Interviewer: The target is serine acetyltransferase from Vibrionaceae: MIKNKNDLVVYLKRDKEALGAKGLKSYFFNNIWRFQRALRKHEYHHNRKSLLRYYYKYKHNKLGEKLGFTIPINCFGKGLSIAHYGTICVNGKARIGDNCRIHVCVNIGASRENSNNVPKIGDNCYIGPGAKLYGAIEIGDNVSIGANSVVNKSFDSNVTIVGVPARVIK

The starting minibinder is: QSYRDISPEELPAVRELRRAVRSGSPSAAEVFRRLSRSMMGSLEDEEDREFARNNPRMVAGFLAMFLVASGVISEDQARRFLRAL

Structure prediction before any mutation:
């Protein structure tokens, strides 16, 4: 979580590295990198309750609408790699660790019965396109989630899961 | 504790505005405009500063929202400041 200026610098550096976003051309024209900068600055200014939180909330939301992202603050650890523009919807109570690579058409949501029943996902996870994760599930570290998988139960670290419903394949 | 929620770079100007509002000073609108310009200049990236220069009323709106939430001005005062831009 970004609590101070040093955290913001670290998160921005790690996100930039994860995206491979270098140079002035990327700074101005890589819309994923522009979104992730706005996301992290919104996190920083929100958590310190600064005046600038209102501007960065606006920028974060506008870029999200443009790209199809509903990605709330304080959901993802550092080194986030959003693979492409397109619909991504994440519940604001969900928690995902460091070094997540997430594709599009992904939903990380609450159960219908209880809005507090949201996924917790560990570090170094890959979330393939079209994956649907929901409910009070816990996903470990180093988990690869295959395309179009429906993940409605918990899985240990260091596995690959696929299918509807998802199951371990290795 | 309430002033803890205000960015350190705006603290003196926010205090000035609070005093002007409490005293009923006609200068309150001018202090508000100056604070809005200061907010625009405090944005780190040139892209953001350019956006602010092209959208001064929107930036003033963000400032007004902050000041209302912080208890510095009322909603009615915010409307009057924004109309006076």
């Amino acid at each position: 979580m970004i609590k101070n200026k040093n955290d913001l610098v670290v998160y921005l550096k790690r996100d930039k590295e994860a995206l491979g976003a270098k140079g002035l051309k990327s700074y101005f024209f890589n819309n994923i990198w522009r979104f992730q900068r706005a996301l992290r600055k919104h996190e920083y200014h929100h958590n310190r309750k600064s005046l600038l939180r209102y501007y960065y909330k606006y920028k974060h939301n506008k870029l999200g609408e443009k790209l199809g992202f509903t990605i709330p603050i304080n959901c993802f650890g550092k080194g986030l790699s959003i693979a492409h523009y397109g619909t991504i919807c994440v519940n604001g109570k969900a928690r995902i660790g460091d070094n997540c690579r997430i594709h599009v058409c992904v939903n990380i949501g609450a159960s219908r019965e209880n809005s507090n029943n949201v996924p917790k996902i560990g570090d170094n996870c890959y979330i393939g396109p079209g994956a649907k994760l929901y409910g009070a599930i816990e996903i470990g570290d180093n988990v690869s989630i295959g395309a179009n998988s429906v993940v409605n139960k918990s899985f240990d670290s260091n596995v690959t899961i696929v299918g509807v419903p998802a199951r371990v394949i290795k | 504790q309430s002033y803890r929620d205000i960015s350190p770079e705006e603290l003196p100007a926010v205090r000035e505005l609070r005093r002007a509002v409490r005293s009923g000073s006609p200068s309150a609108a001018e202090v508000f405009r100056r604070l809005s310009r200061s907010m625009m200049g405090s944005l780190e990236d040139e892209e953001d500063r350019e956006f602010a220069r092209n959208n001064p009323r929107m930036v003033a709106g963000f400032l007004a929202m902050f000041l209302v939430a912080s208890g510095v001005i009322s909603e009615d005062q915010a409307r009057r400041f924004l109309r006076a831009l």

Designer: All the structures and binding changes discussed here are computed predictions, not experimental observations.

Interviewer: The first step is E47M. The binder's Glu47, in helix 3, forms a salt bridge with the target's Arg34. Does binding improve over the starting design?

Designer: No, predicted binding declines sharply. Met47 rests against the target's Tyr27 and Phe28, but it cannot pair with Arg34, and the binder's Glu44 loses its bridge to Lys41 too. The new hydrophobic contact apparently cannot replace the charge pairing. The starting design remains the current lead.

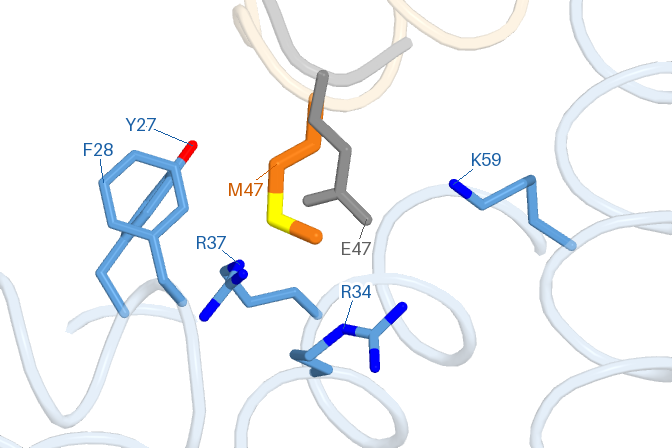
E47M near the target's Tyr27, Phe28 and Arg34, with the old side chain gray, the new one orange and target residues blue. These views use one predicted model apiece and draw its polar contacts as dashes; only those that persist from model to model count as bonds in the text.

Interviewer: If the binder carries S7D/D48W/F62L, does binding get stronger? Ser7 has no steady contact. Asp48 hydrogen-bonds to the target's Tyr55 and pairs with Lys59, while Phe62, in helix 4, lies against Tyr54, Tyr55 and Tyr58.

Designer: No, it is predicted to weaken greatly, and the binder cannot be placed reliably. Removing both a charged anchor and an aromatic ring probably undermines the grip on those tyrosines, though the changes can't be judged separately.

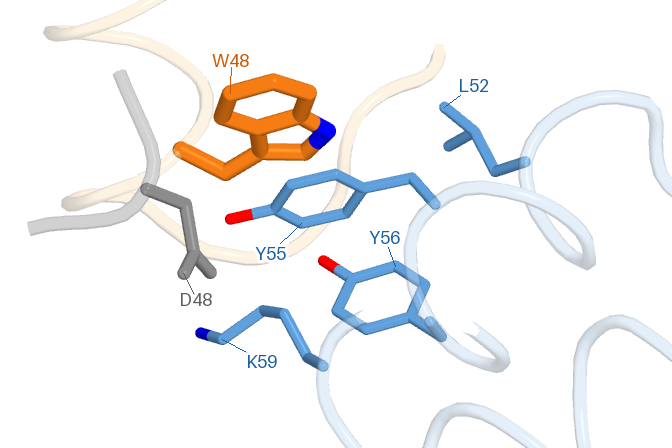
D48W beside the target's Tyr55, Tyr56 and Lys59.

Interviewer: Is E47R/L63V worth it? Glu47 pairs with the target's Arg34, and Leu63, in helix 4, touches its Leu51.

Designer: Probably not; predicted binding falls steeply, leaving the binder's position uncertain. Arginine would put a positive charge opposite Arg34, and the shorter valine may not reach Leu51. Either could contribute.

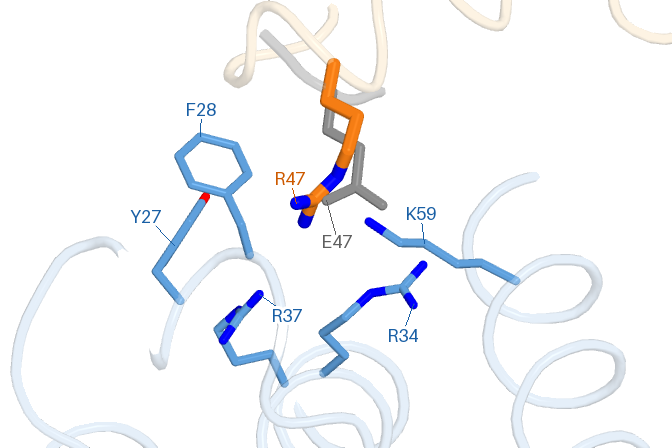
E47R near the target's Arg34, Arg37 and Lys59.

Interviewer: How does D45Y/E47V compare with the current lead? Asp45, in a binder loop, hydrogen-bonds to the target's Tyr27 and pairs with Lys41, and Glu47 pairs with Arg34.

Designer: Modelled binding is far worse, with no dependable arrangement of the complex. Both changes remove a negative charge facing a positive patch on the target, which is a plausible cause.

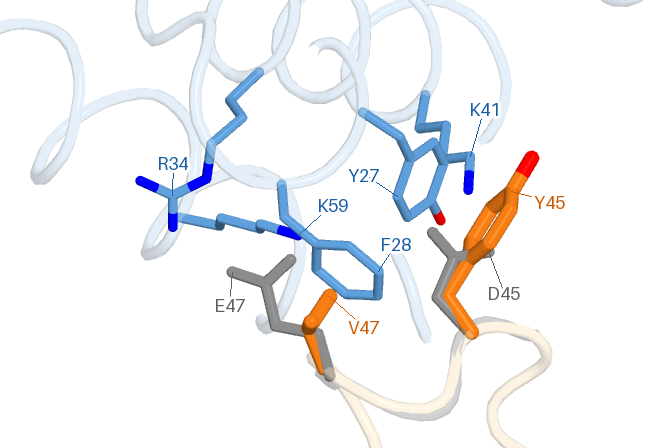
D45Y/E47V laid onto the earlier design's pose, near the target's Tyr27, Arg34 and Lys41.

Interviewer: Would S7H/E44D strengthen binding? Ser7 has no regular partner, while Glu44, in the loop before helix 3, bridges to the target's Lys5 and Lys41.

Designer: No, the prediction is weaker binding. His7 finds no partner either. Asp44 hydrogen-bonds with the target's His45 and Tyr56, but loses both lysines. Aspartate keeps the charge with a shorter reach, so length may matter here, although His7 could share the blame.

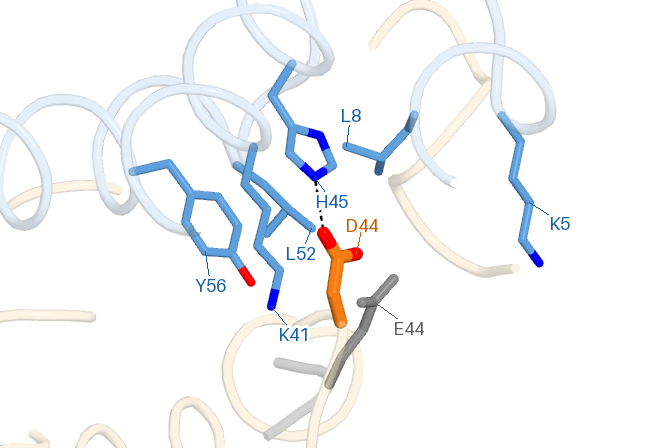
E44D among the target's Lys5, Lys41, His45 and Tyr56.

Interviewer: What about S42I? Ser42, in helix 2, only grazes the target's Leu52. Is that worth changing?

Designer: Not for binding; about the same is expected. Ile42 does settle against Leu52, and the binder's Asp5 gains a hydrogen bond to the target's Tyr44. But the binder's Met39 loses Leu52 and its Leu63 loses Leu51, so gains and losses seem to cancel. The change is not kept.

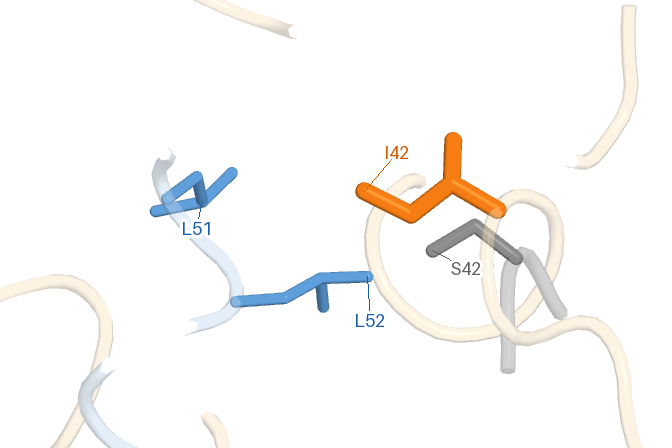
S42I beside the target's Leu51 and Leu52.

Interviewer: Met39, also in helix 2, sits against the target's Leu51 and Leu52. Does M39E improve on the current lead?

Designer: No, computed binding declines. Glu39 still touches Leu51 but loses Leu52. A carboxylate prefers water or a positive partner, so it probably suits these leucines less well than methionine does.

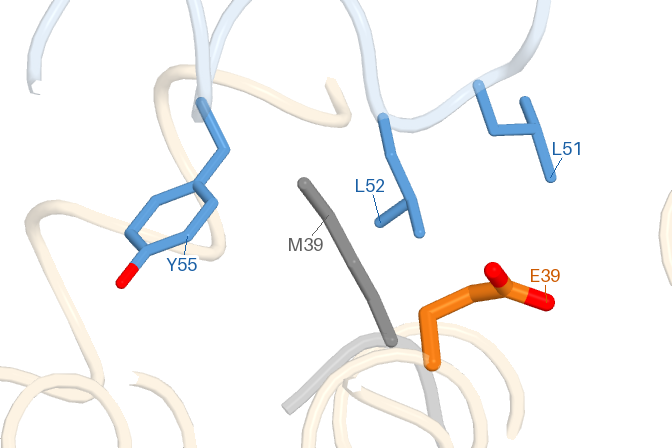
M39E near the target's Leu51, Leu52 and Tyr55.

Interviewer: Suppose the binder carries S7W/D45N/F66Y. Ser7 is free, Asp45 engages the target's Tyr27 and Lys41, and Phe66, in helix 4, covers Ser50, Leu51 and Tyr54. Is binding stronger?

Designer: No, it is predicted to be much weaker, and no trustworthy placement emerges. Asparagine cannot form the salt bridge to Lys41, and tyrosine adds a hydroxyl that may be hard to accommodate. The part played by Trp7 is unknown.

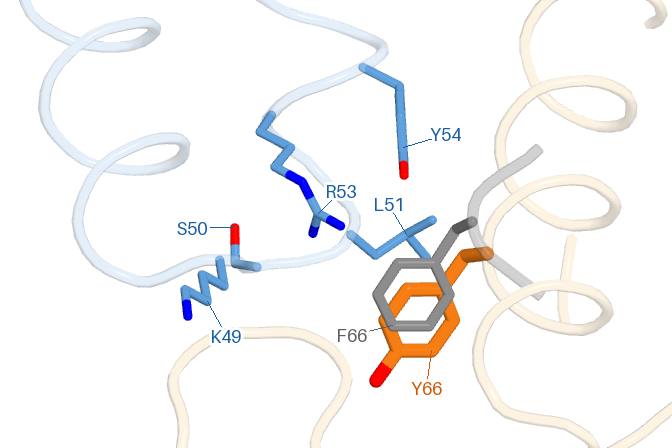
F66Y beside the target's Ser50, Leu51 and Tyr54.

Interviewer: Is R4D/R15E/S74T worthwhile? Arg4 and Ser74 are in binder loops, Arg15 is in helix 1, and none keeps steady contact with the target.

Designer: Probably not; a large fall in binding is predicted, and where the binder sits becomes unclear. The contacts don't explain it. Reversing two charges might disturb the binder's own fold, but that is a guess.

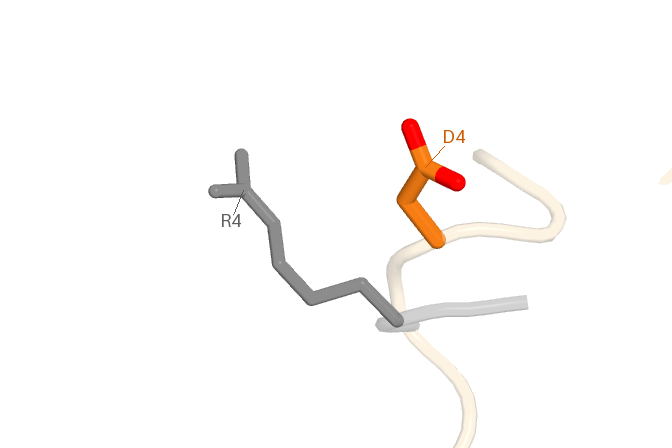
R4D laid onto the earlier design's pose, with no target residue close enough to draw.

Interviewer: Does E47F/F62A bind better than the current lead? Glu47 pairs with the target's Arg34, and Phe62 meets Tyr54, Tyr55 and Tyr58.

Designer: No, modelled binding drops heavily, and the complex has no reliable geometry. Phenylalanine cannot supply the charge, and alanine likely leaves a hollow where a ring sat among the tyrosines.

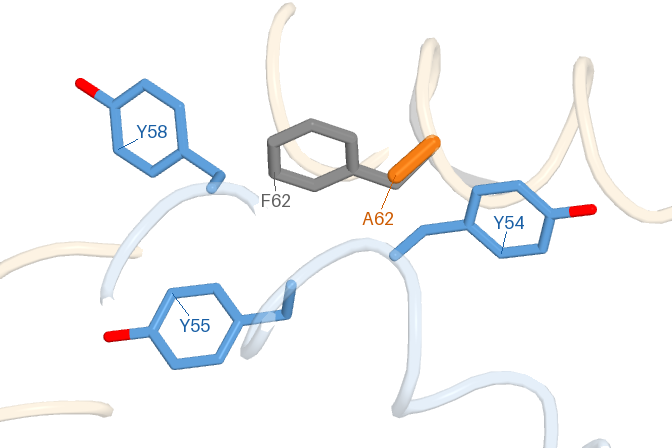
F62A laid onto the earlier design's pose, facing the target's Tyr54, Tyr55 and Tyr58.

Interviewer: Would D48E alone strengthen binding? Asp48, in helix 3, lies against the target's Tyr55, hydrogen-bonds to it and pairs with Lys59.

Designer: No, predicted binding weakens drastically, and the binder's placement is in doubt. The charge is unchanged and the side chain is just one carbon longer. That suggests a tight site, where aspartate has the length to meet Tyr55 and Lys59 together.

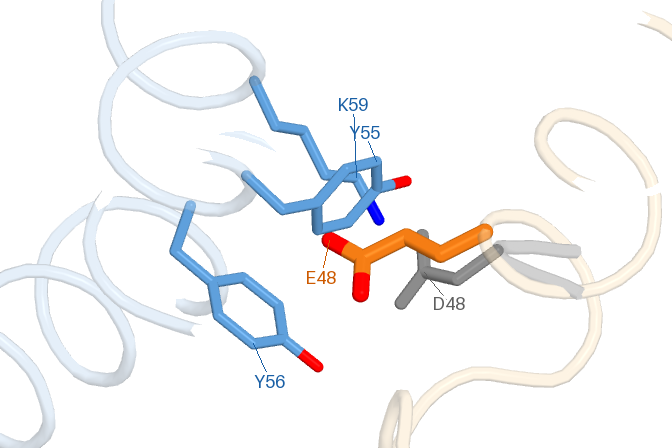
D48E laid onto the earlier design's pose, near the target's Tyr55, Tyr56 and Lys59.

Interviewer: Is there anything to gain from P12R? Pro12, in helix 1, makes no lasting contact with the target.

Designer: No real change in binding is expected. Arg12 also stays clear of the target, though the binder's Asp5 now touches the target's Arg48. The position probably lies too far from the interface to matter much. The starting design is still the current lead.

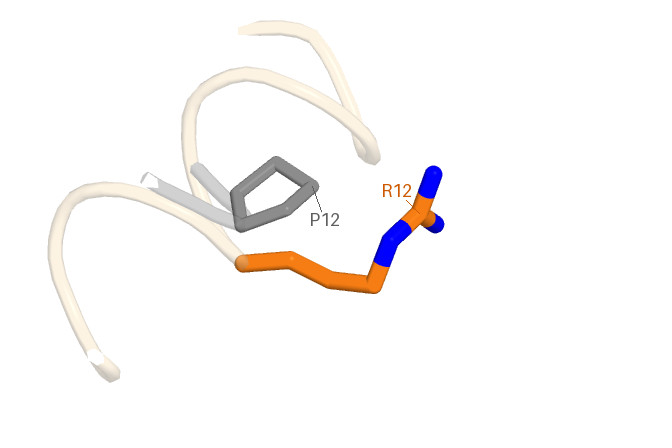
P12R, with no target residue near enough to be drawn.

Interviewer: Leu43, in the loop after helix 2, nestles against the target's Leu52, Tyr55 and Tyr56. Does L43F improve binding?

Designer: Yes, predicted binding improves, and this becomes the current lead. Phe43 contacts Leu52 and Tyr55. The binder's Asp5 gains a salt bridge to the target's Arg48, and Glu44 adds a hydrogen bond to His45 and contact with Leu52. Meanwhile the binder's Met39 loses Leu52 and its Leu63 loses Leu51. A broad, flat ring probably fits this leucine and tyrosine surface better, though the neighboring shifts may contribute.

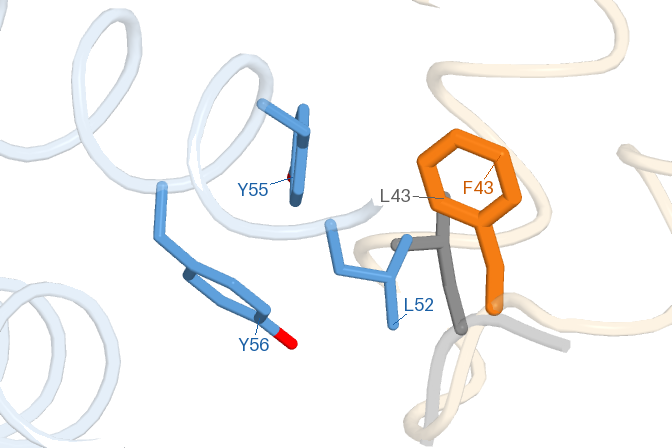
L43F against the target's Leu52, Tyr55 and Tyr56.

Interviewer: If that design also carries I6D/M65L, does binding get stronger? Ile6, in the opening loop, has no steady contact, and Met65, in helix 4, touches the target's Tyr54.

Designer: Yes, it is predicted to strengthen, so both changes join the current lead. Leu65 holds on to Tyr54, and the binder's Ala69 now reaches that ring too. Asp6 has no partner, and the contacts just gained by Asp5 and Glu44 disappear. Leucine, being less flexible, may seat the helix better, or the added negative charge may suit this positive target surface. The step can't separate the two.

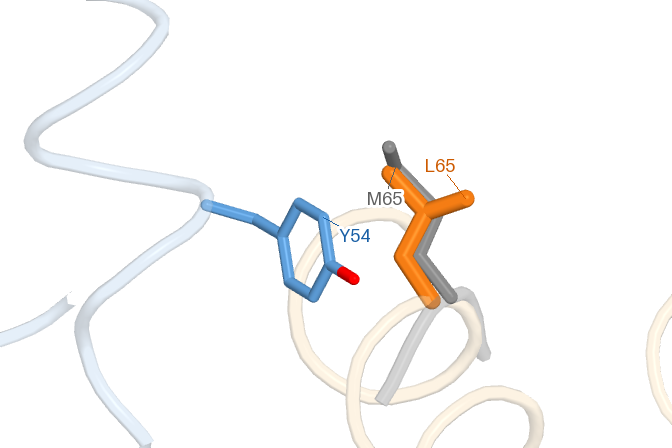
M65L beside the target's Tyr54.

Interviewer: Is P8Y/D45I/F66Q worth adding? Pro8, in the opening loop, brushes the target's Arg48, Asp45 pairs with Lys41, and Phe66 covers Ser50, Leu51 and Tyr54.

Designer: Probably not; predicted binding falls a long way, and the binder docks differently. Ile45 now meets the target's Leu12, Lys13 and Lys16. Gln66 touches Phe28 and Phe29 and hydrogen-bonds to the Phe28 backbone, while Tyr8 has no steady partner. Losing a salt bridge and a hydrophobic contact together may destabilize the original arrangement.

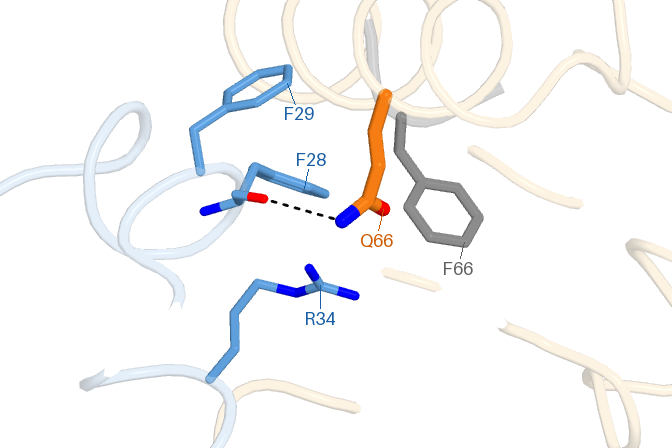
F66Q near the target's Phe28, Phe29 and Arg34, with the old binder laid onto the new pose.

Interviewer: Does F62W/A69D improve on the current lead? Phe62 sits among the target's Tyr54, Tyr55 and Tyr58, and Ala69, further along helix 4, touches Tyr54.

Designer: No, computed binding declines. Trp62 keeps the same tyrosines, and Asp69 gains a salt bridge to the target's Arg53 and a hydrogen bond to Tyr54. The binder's Glu44 also adds contacts, so the contacts alone don't explain the loss. Tryptophan may be too bulky, or aspartate, a poor helix former, may strain helix 4.

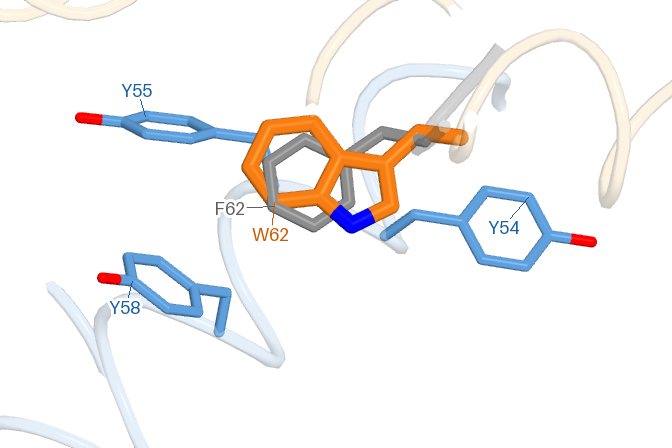
F62W among the target's Tyr54, Tyr55 and Tyr58.

Interviewer: Would V59I/F66A/A69E strengthen binding? All are in helix 4. Val59 has no steady contact, Phe66 covers the target's Ser50, Leu51 and Tyr54, and Ala69 touches Tyr54.

Designer: Yes, the prediction is stronger binding, and all three are kept. Ile59 reaches the target's Tyr55. Ala66 retains Leu51 and makes a backbone hydrogen bond with Arg53. Glu69 pairs with Arg53, and both touches and hydrogen-bonds to Tyr54. The binder's Pro8 now meets Lys49 and Leu51, and its Leu11 meets Leu51, which Met39 gives up. The small alanine may let the target settle closer while glutamate spans the gap to Arg53, but no single change can take the credit.

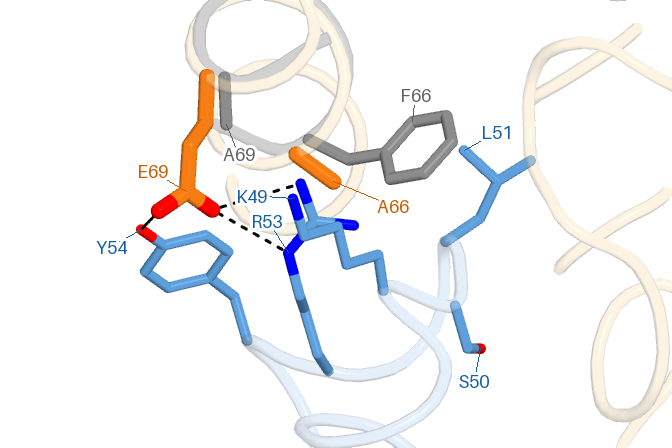
F66A/A69E beside the target's Leu51, Arg53 and Tyr54.

Interviewer: Which design is best overall?

Designer: The one carrying I6D/L43F/V59I/M65L/F66A/A69E. It is predicted to bind far better than the start, with a confidently modelled interface: QSYRDDSPEELPAVRELRRAVRSGSPSAAEVFRRLSRSMMGSFEDEEDREFARNNPRMIAGFLALALVESGVISEDQARRFLRAL

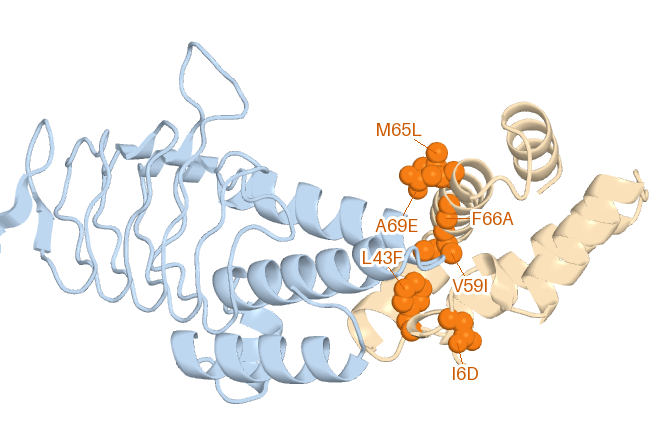
The final complex, with the target pale blue, the binder pale orange and side chains that differ from the start as orange spheres.

Interviewer: So what does this target want from a binder?

Designer: The predictions favor a hydrophobic center with well-placed acidic residues around it. The target's Leu51, Leu52, Tyr54, Tyr55, Tyr56 and Tyr58 are met by the binder's aromatic Phe43, Phe51 and Phe62, along with Met39, Met58, Ile59, Leu63 and Leu65. Among these, phenylalanine at 43 is the one gain tested alone.

At the edge, the binder's Glu44 pairs with the target's Lys5, Asp45 with Lys41, Glu47 with Arg34 and Lys59, and Asp48 with Lys59. Length counts as well as charge, most clearly for aspartate at 48. Glutamate at 69, facing Arg53, is favored in combination with alanine at 66 and isoleucine at 59.

The predictions argue against removing the acids at 45 and 47, lengthening Asp48 or putting an acid at 39. Every variant that replaces Phe62 or shortens Glu44 also fares worse, though always alongside other changes. Even positions away from the interface deserve care, given the large predicted loss with R4D/R15E/S74T.